The starting design is a 112-residue nanobody that finds no reliable placement on its target, an archaeal HTH arsR-type domain-containing protein. All structures and outcomes described here are computed predictions, and none comes from an experiment.

Target sequence: MKHKINISQLKKYDINQKIITALADSESRSILFSIIRKGKTATDLSESLKIPLSSVYKKLSDLEDLALILVEKYMISEKGRRFKTYRSRITKAEIIIKKLEPTLRLYGK

Starting nanobody: EVQLVESGGGLVQAGGSLRLSCVASGIDISDDVMAWYRQPPGNERDWVATILLTVTKYADSVKGRFTVSRDNAKNTLYLQMNSLEPEDTATYYCWDGDIKIWGQGTLVTVSS

The two are predicted to dock like this:
Amino acid sequence: MKHKINISQLKKYDINQKIITALADSESRSILFSIIRKGKTATDLSESLKIPLSSVYKKLSDLEDLALILVEKYMISEKGRRFKTYRSRITKAEIIIKKLEPTLRLYGK
Amino acid sequence: EVQLVESGGGLVQAGGSLRLSCVASGIDISDDVMAWYRQPPGNERDWVATILLTVTKYADSVKGRFTVSRDNAKNTLYLQMNSLEPEDTATYYCWDGDIKIWGQGTLVTVSS
Repeated sequence: MKHKINISQLKKYDINQKIITALADSESRSILFSIIRKGKTATDLSESLKIPLSSVYKKLSDLEDLALILVEKYMISEKGRRFKTYRSRITKAEIIIKKLEPTLRLYGK
Repeated sequence: EVQLVESGGGLVQAGGSLRLSCVASGIDISDDVMAWYRQPPGNERDWVATILLTVTKYADSVKGRFTVSRDNAKNTLYLQMNSLEPEDTATYYCWDGDIKIWGQGTLVTVSS
């Protein structure tokens, strides 16, 4: 037990790995890019991108947990249903593989 | 006024090709989710293809035969239709998924 990995380094590595994994998913990238300039609901994303609604909800939850998106607005439809709109926090990501561990750089608005 | 105007429809024999165009005015469609739908005679409107940036998706019935693309400089969406079949006969509509507007449609008739 004499060689401990710094907990801060473990948390950073874990987060970077998850972000890189999320960005490798084509559907997650489509969601991210479609909401950079405009907020959209999960239903809007499902219909326009032709991604099953359950998958959209799962990907939105994962992207939100990684702080790649945020809830822009809570809205009420004409029929009284509550819904959220989502926006991307980032406009660009760079992944550089020069050594065993990749470098991740995120660019915001 | 925001408009989507389709063109390029017509009569073509089975096995032939057509290229449809959808010219947008009043908005820049470069970053929008754009799609093609079609409505066969007497039927409901069916999804055909979707494009966002460089990512495309197709209905199973048109995969390998149809290609959606766009030219951002011309603010125009295209649908290249190859190996046309009589079942492809429909009015084809352009759709902007971000602002949820439709074009007026262009008729494609595929004869045997």

Residues are numbered sequentially along each chain, not by an antibody convention. Each step makes substitutions in the best binder so far, called the reference, and is judged against it.

## Step 1: D32T, K57S and W95N

D32T, K57S and W95N alter one residue in each of the binding loops, CDR1, CDR2 and CDR3, none with a dependable contact. The model suggests that they leave affinity lower than before. The variant also lacks a reliable placement, so contacts cannot explain the loss.

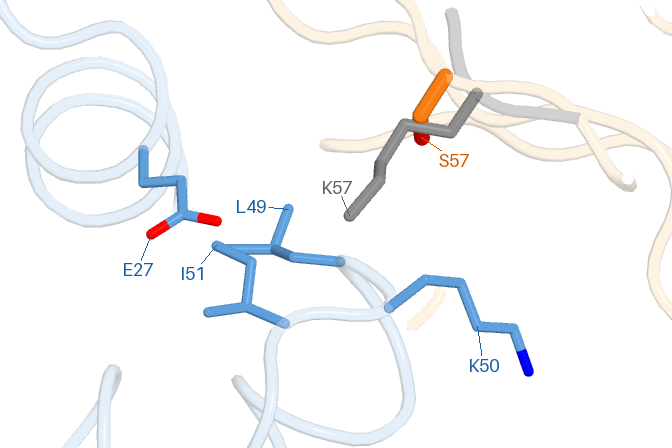
K57S is shown near target E27, L49, K50 and I51, with the old side chain gray, the new one orange and target residues blue. Dashes in these pictures mark polar contacts in a single prediction; the discussion ignores those that don't recur across predictions.

## Step 2: D98F

D98F replaces a CDR3 aspartate, which has no assignable partner, with an aromatic ring. Should the binder carry it, affinity is predicted to fall. The binding position stays uncertain, as does the cause.

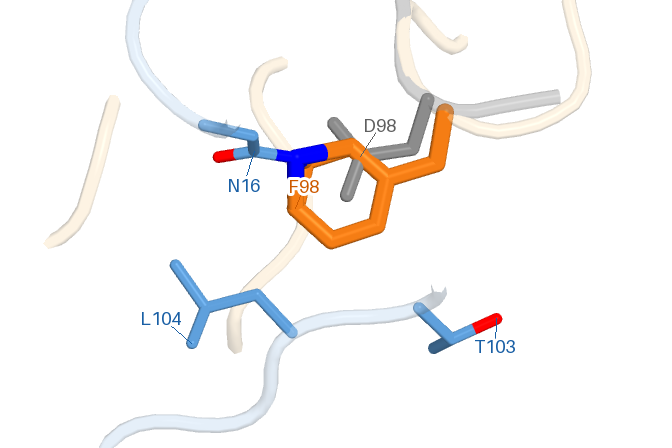
D98F is shown with target N16, T103 and L104.

## Step 3: D32Y, L53R and G97K

D32Y, L53R and G97K make the loops more positive, at positions without established contacts. In the model, they appear to impair binding. No trustworthy interface emerges to show why.

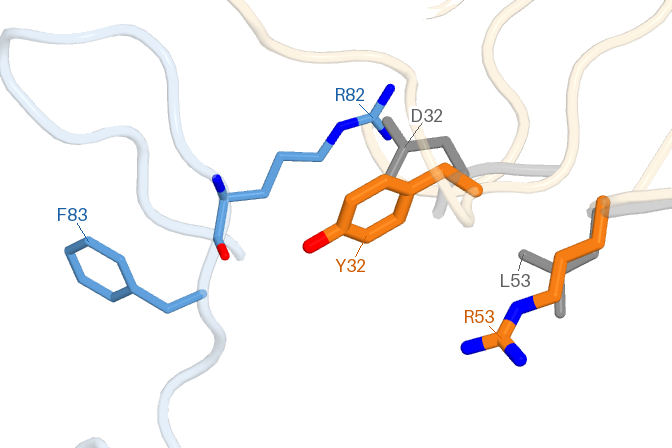
D32Y and L53R are drawn with target R82 and F83.

## Step 4: D32W, T50N and G97L

D32W and G97L add hydrophobic bulk and T50N adds an amide, again where partners are unknown. Scoring the set suggests poorer predicted binding. The placement remains unresolved, and no single substitution can be blamed.

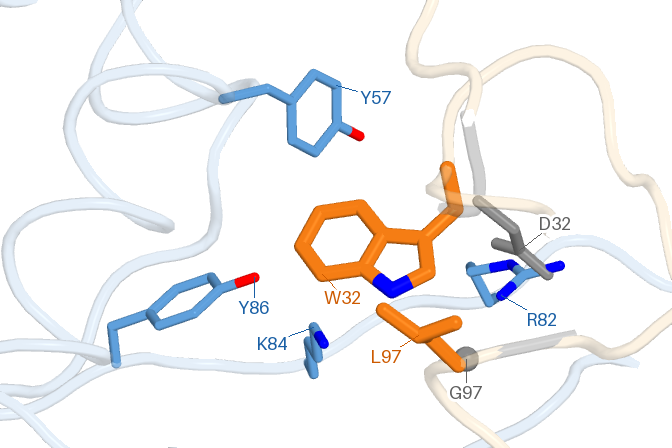
D32W and G97L appear with target Y57, R82, K84 and Y86.

## Step 5: T50I, D98Y and K100R

T50I in CDR2 accompanies D98Y and K100R in CDR3, all replacing residues with undefined contacts. The model suggests that they lower affinity. There is still no dependable structure to interpret, and the starting design remains the reference.

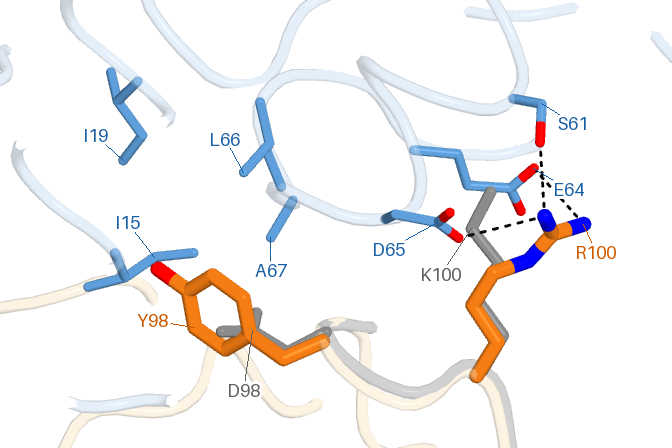
D98Y and K100R are shown with target residues including I15, I19, E64 and D65.

## Step 6: L53Y

L53Y replaces a CDR2 leucine that has no established partner. Should the binder carry it, affinity is expected to rise. The nanobody now takes a defined position, with Y53 against target F33, and this aromatic pairing plausibly anchors the loop. The variant becomes the reference.

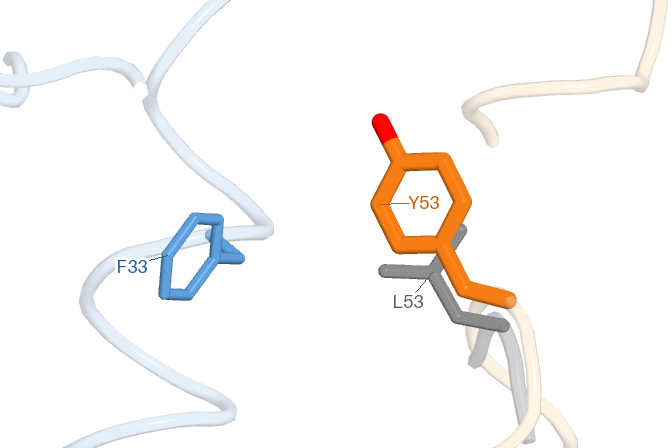
L53Y is shown beside target F33.

## Step 7: G97A

G97A adds a methyl group to a CDR3 glycine that only grazes target S48. It appears to improve modelled binding and is carried forward. A97 rests against target S48, perhaps filling a small gap, although binder W95 loses its own contact with that serine.

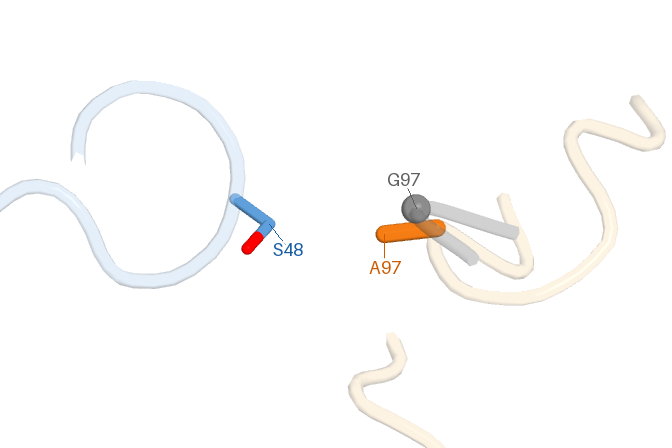
G97A is shown beside target S48.

## Step 8: D98I

D98I removes an aspartate that forms salt bridges with target R37 and K40 and a backbone hydrogen bond to target K38. Scoring it suggests far poorer predicted binding. The nanobody loses its defined position, probably because isoleucine offers this basic target loop no opposite charge. D98 stays.

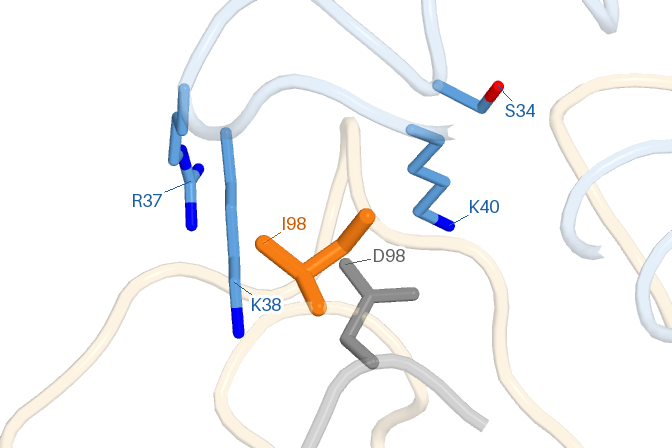
D98I is drawn with target S34, R37, K38 and K40.

## Step 9: L52I, K57R and A97G

L52I and K57R alter CDR2, while A97G restores the glycine. In the reference, L52 lies against target S30 and S34, and A97 against target S48. K57 forms a salt bridge with target E27 and a hydrogen bond to the backbone of target K50. The model suggests that the three leave affinity higher than before, and all are kept.

R57 retains both polar interactions, adds a hydrogen bond to the backbone of target L49, and lies against target S26, E27 and I51. I52 additionally reaches target F33. Elsewhere, binder T50 gains target L49 and binder V55 gains target R29 and S30, while polar links from binder D32, Y37 and D98 to target R37, K50 and K38, respectively, disappear. Arginine's multiple hydrogen-bond donors offer a plausible reason for the gain, but its share is not isolated.

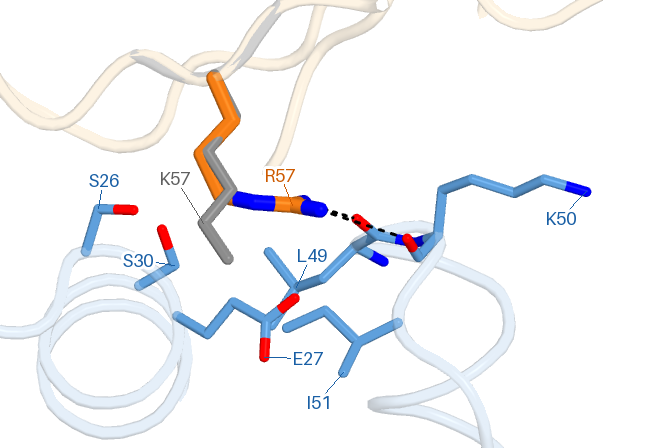
K57R is shown among target S26, E27, S30, L49, K50 and I51.

## Step 10: R57Y

R57Y replaces the arginine linking target E27 with the backbone of target L49 and K50. With this substitution, affinity is predicted to fall sharply. No reliable placement survives, presumably because tyrosine supplies neither the charge nor the several donors. The reference keeps R57.

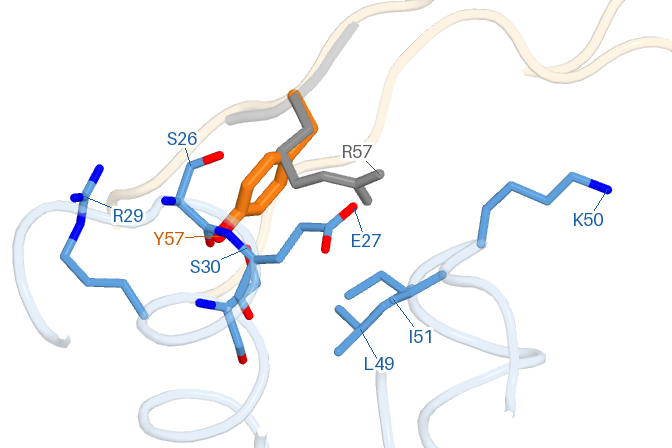
R57Y is drawn with target residues including E27, L49 and K50.

## Step 11: T54S

T54S trims a methyl group from a CDR2 threonine that just brushes target F33. It appears to have essentially no effect on computed binding. S54 makes the same marginal contact, suggesting that the methyl contributes little. The reference is unchanged.

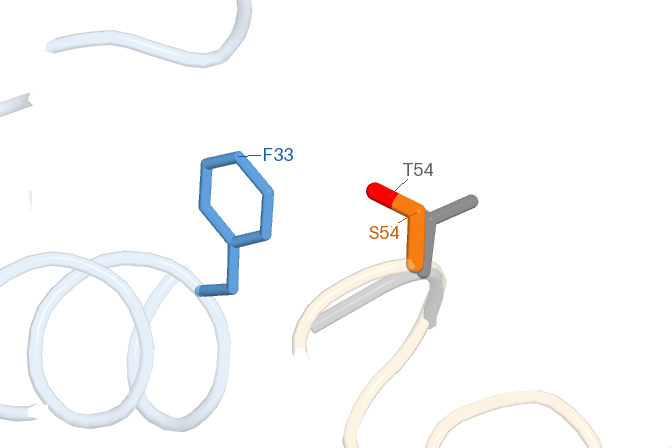
T54S is shown near target F33.

## Step 12: D31L, T50S and R57I

D31L, T50S and R57I replace residues that respectively pair with target R37, touch target L49, and pair with target E27. Scoring them suggests much poorer predicted binding, and they are discarded. The placement becomes uncertain. Losing salt bridges from both CDR1 and CDR2 is a likely cause, though the effects cannot be separated.

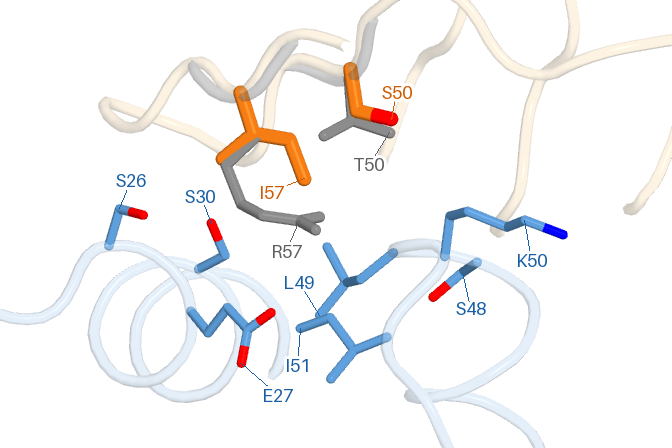
R57I and T50S appear with target residues including E27, S48, L49 and K50.

## Step 13: W95Y

W95Y shrinks a CDR3 ring that lies against target E47 and S48. The model suggests that it leaves affinity far lower. Y95 keeps no persistent contact with the target, so tryptophan's larger ring may be needed to reach this helix. W95 is retained.

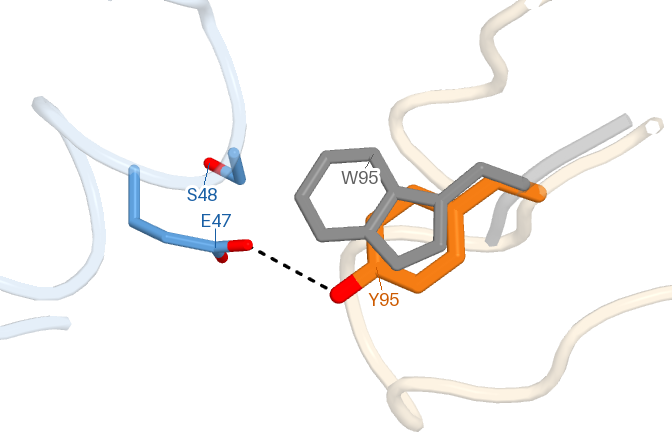
W95Y is shown with target E47 and S48.

## Step 14: Y53I, G97N and K100G

This step combines Y53I, G97N and K100G. Beforehand, Y53 meets target F33, G97 grazes target S48, and K100 forms salt bridges with target D44 and E47. Should the binder carry all three, affinity is expected to drop steeply. The variant has no dependable placement and is set aside. The loss of the aromatic contact and of the positive charge could both contribute.

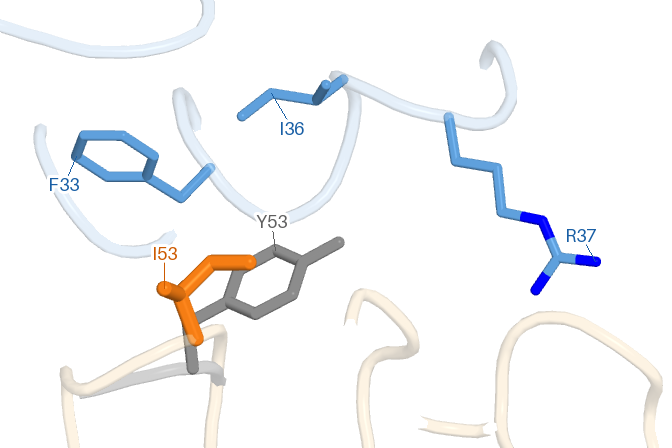
Y53I is drawn with target F33, I36 and R37.

## Step 15: V33K

V33K puts a charge in place of a CDR1 valine nestled against target S48 and L49. It appears to impair modelled binding severely. The nanobody sits differently, with K33 forming a salt bridge to target D65. A long, charged side chain probably cannot fit the original snug contact, and V33 stays.

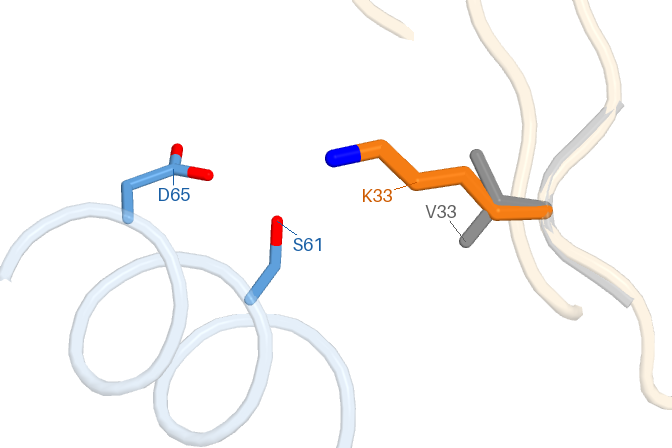
V33K is shown with target S61 and D65.

## Step 16: Y53E, T54D and V55I

Y53E, T54D and V55I rework the CDR2 tip, where Y53 rests on target F33, T54 skims it, and V55 touches target R29, S30 and F33. Scoring the set suggests far poorer predicted binding, and the reference stands.

E53 lies along target S34 to R37 and hydrogen-bonds to the backbone of target I36, R37 and K38. D54 grazes target R37, and I55 keeps only target S30 and F33. Despite some gains elsewhere, binder V33 and T50 lose target L49, and binder I52 loses target S30. The new polar contacts apparently fail to repay the lost packing.

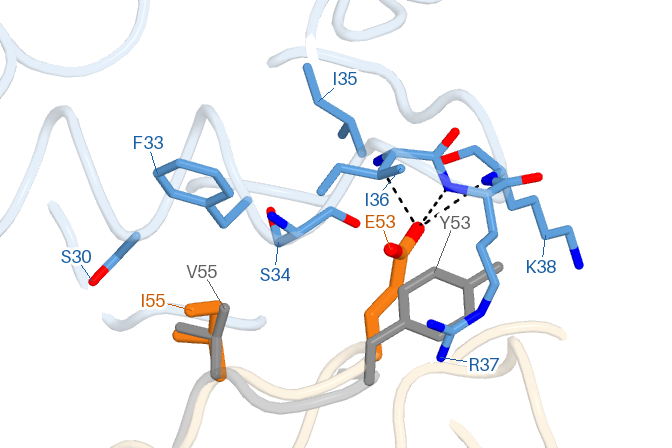
Y53E and V55I appear with target S30 and F33 to K38.

## Step 17: T54S, V55T and T56I

T54S, V55T and T56I alter consecutive CDR2 residues. T54 skims target F33, V55 touches target R29, S30 and F33, and T56 has no lasting partner. The model suggests that the three raise affinity, and they are carried forward.

T55 stays against target R29 and S30 and adds a hydrogen bond to that arginine, while S54 and I56 make no consistent contact. Threonine offers a hydroxyl in roughly valine's shape, which may explain the gain. T54S alone makes little difference, but a contribution from T56I cannot be excluded.

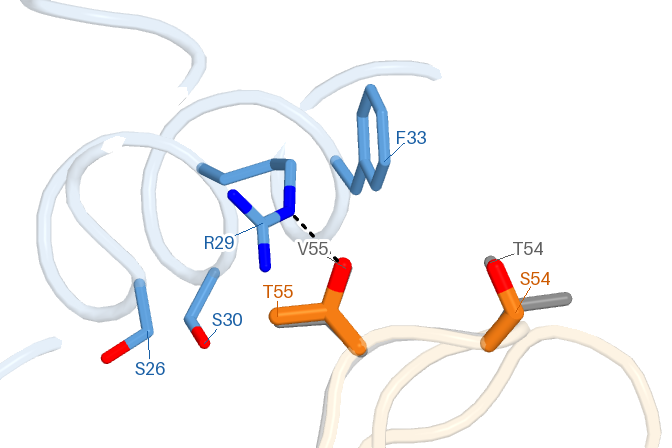
V55T and T54S are shown with target S26, R29, S30 and F33.

## What the predictions favor

The best design is that of step 17, which differs from the start by L52I, L53Y, T54S, V55T, T56I and K57R, all in CDR2. Its predicted binding is far better than the start's, although confidence in the interface is only moderate.

Final nanobody: EVQLVESGGGLVQAGGSLRLSCVASGIDISDDVMAWYRQPPGNERDWVATIIYSTIRYADSVKGRFTVSRDNAKNTLYLQMNSLEPEDTATYYCWDGDIKIWGQGTLVTVSS

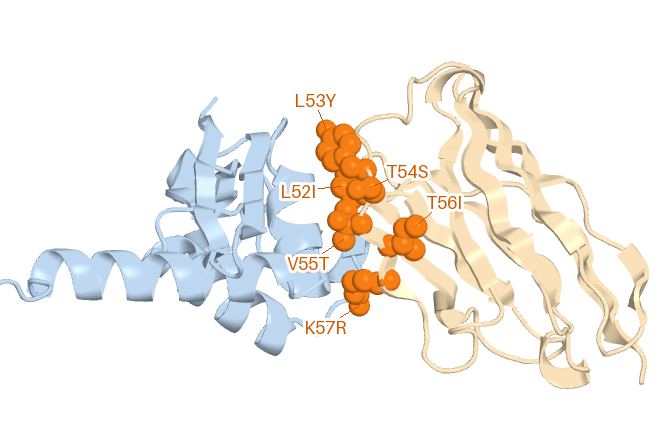
The final complex is shown with the target pale blue, the binder pale orange and the side chains that differ from the start as orange spheres.

The predictions favor a binder that covers the target helices bearing F33 and L49. On the first, an aromatic residue at binder position 53 meets target F33, supported by a branched aliphatic residue at 52 and a small hydroxyl-bearing one at 55 facing target R29. On the second, compact binder V33 and T50 and the broad ring of W95 cover target E47 to L49, with framework W47 against neighboring target K50.

Around this packing, the predictions favor complementary charges: binder R57 for target E27 and the nearby backbone, binder D31 for target R37, binder D98 for target K38 and K40, and binder K100 for target D44. Binder position 54 accepts threonine or serine, and 97 glycine or alanine.

They disfavor uncharged, bulky replacements at binder positions 57 and 98, lysine at 33, a smaller ring at 95, and an acidic CDR2 tip that gains hydrogen bonds at the expense of packing on target F33 and L49.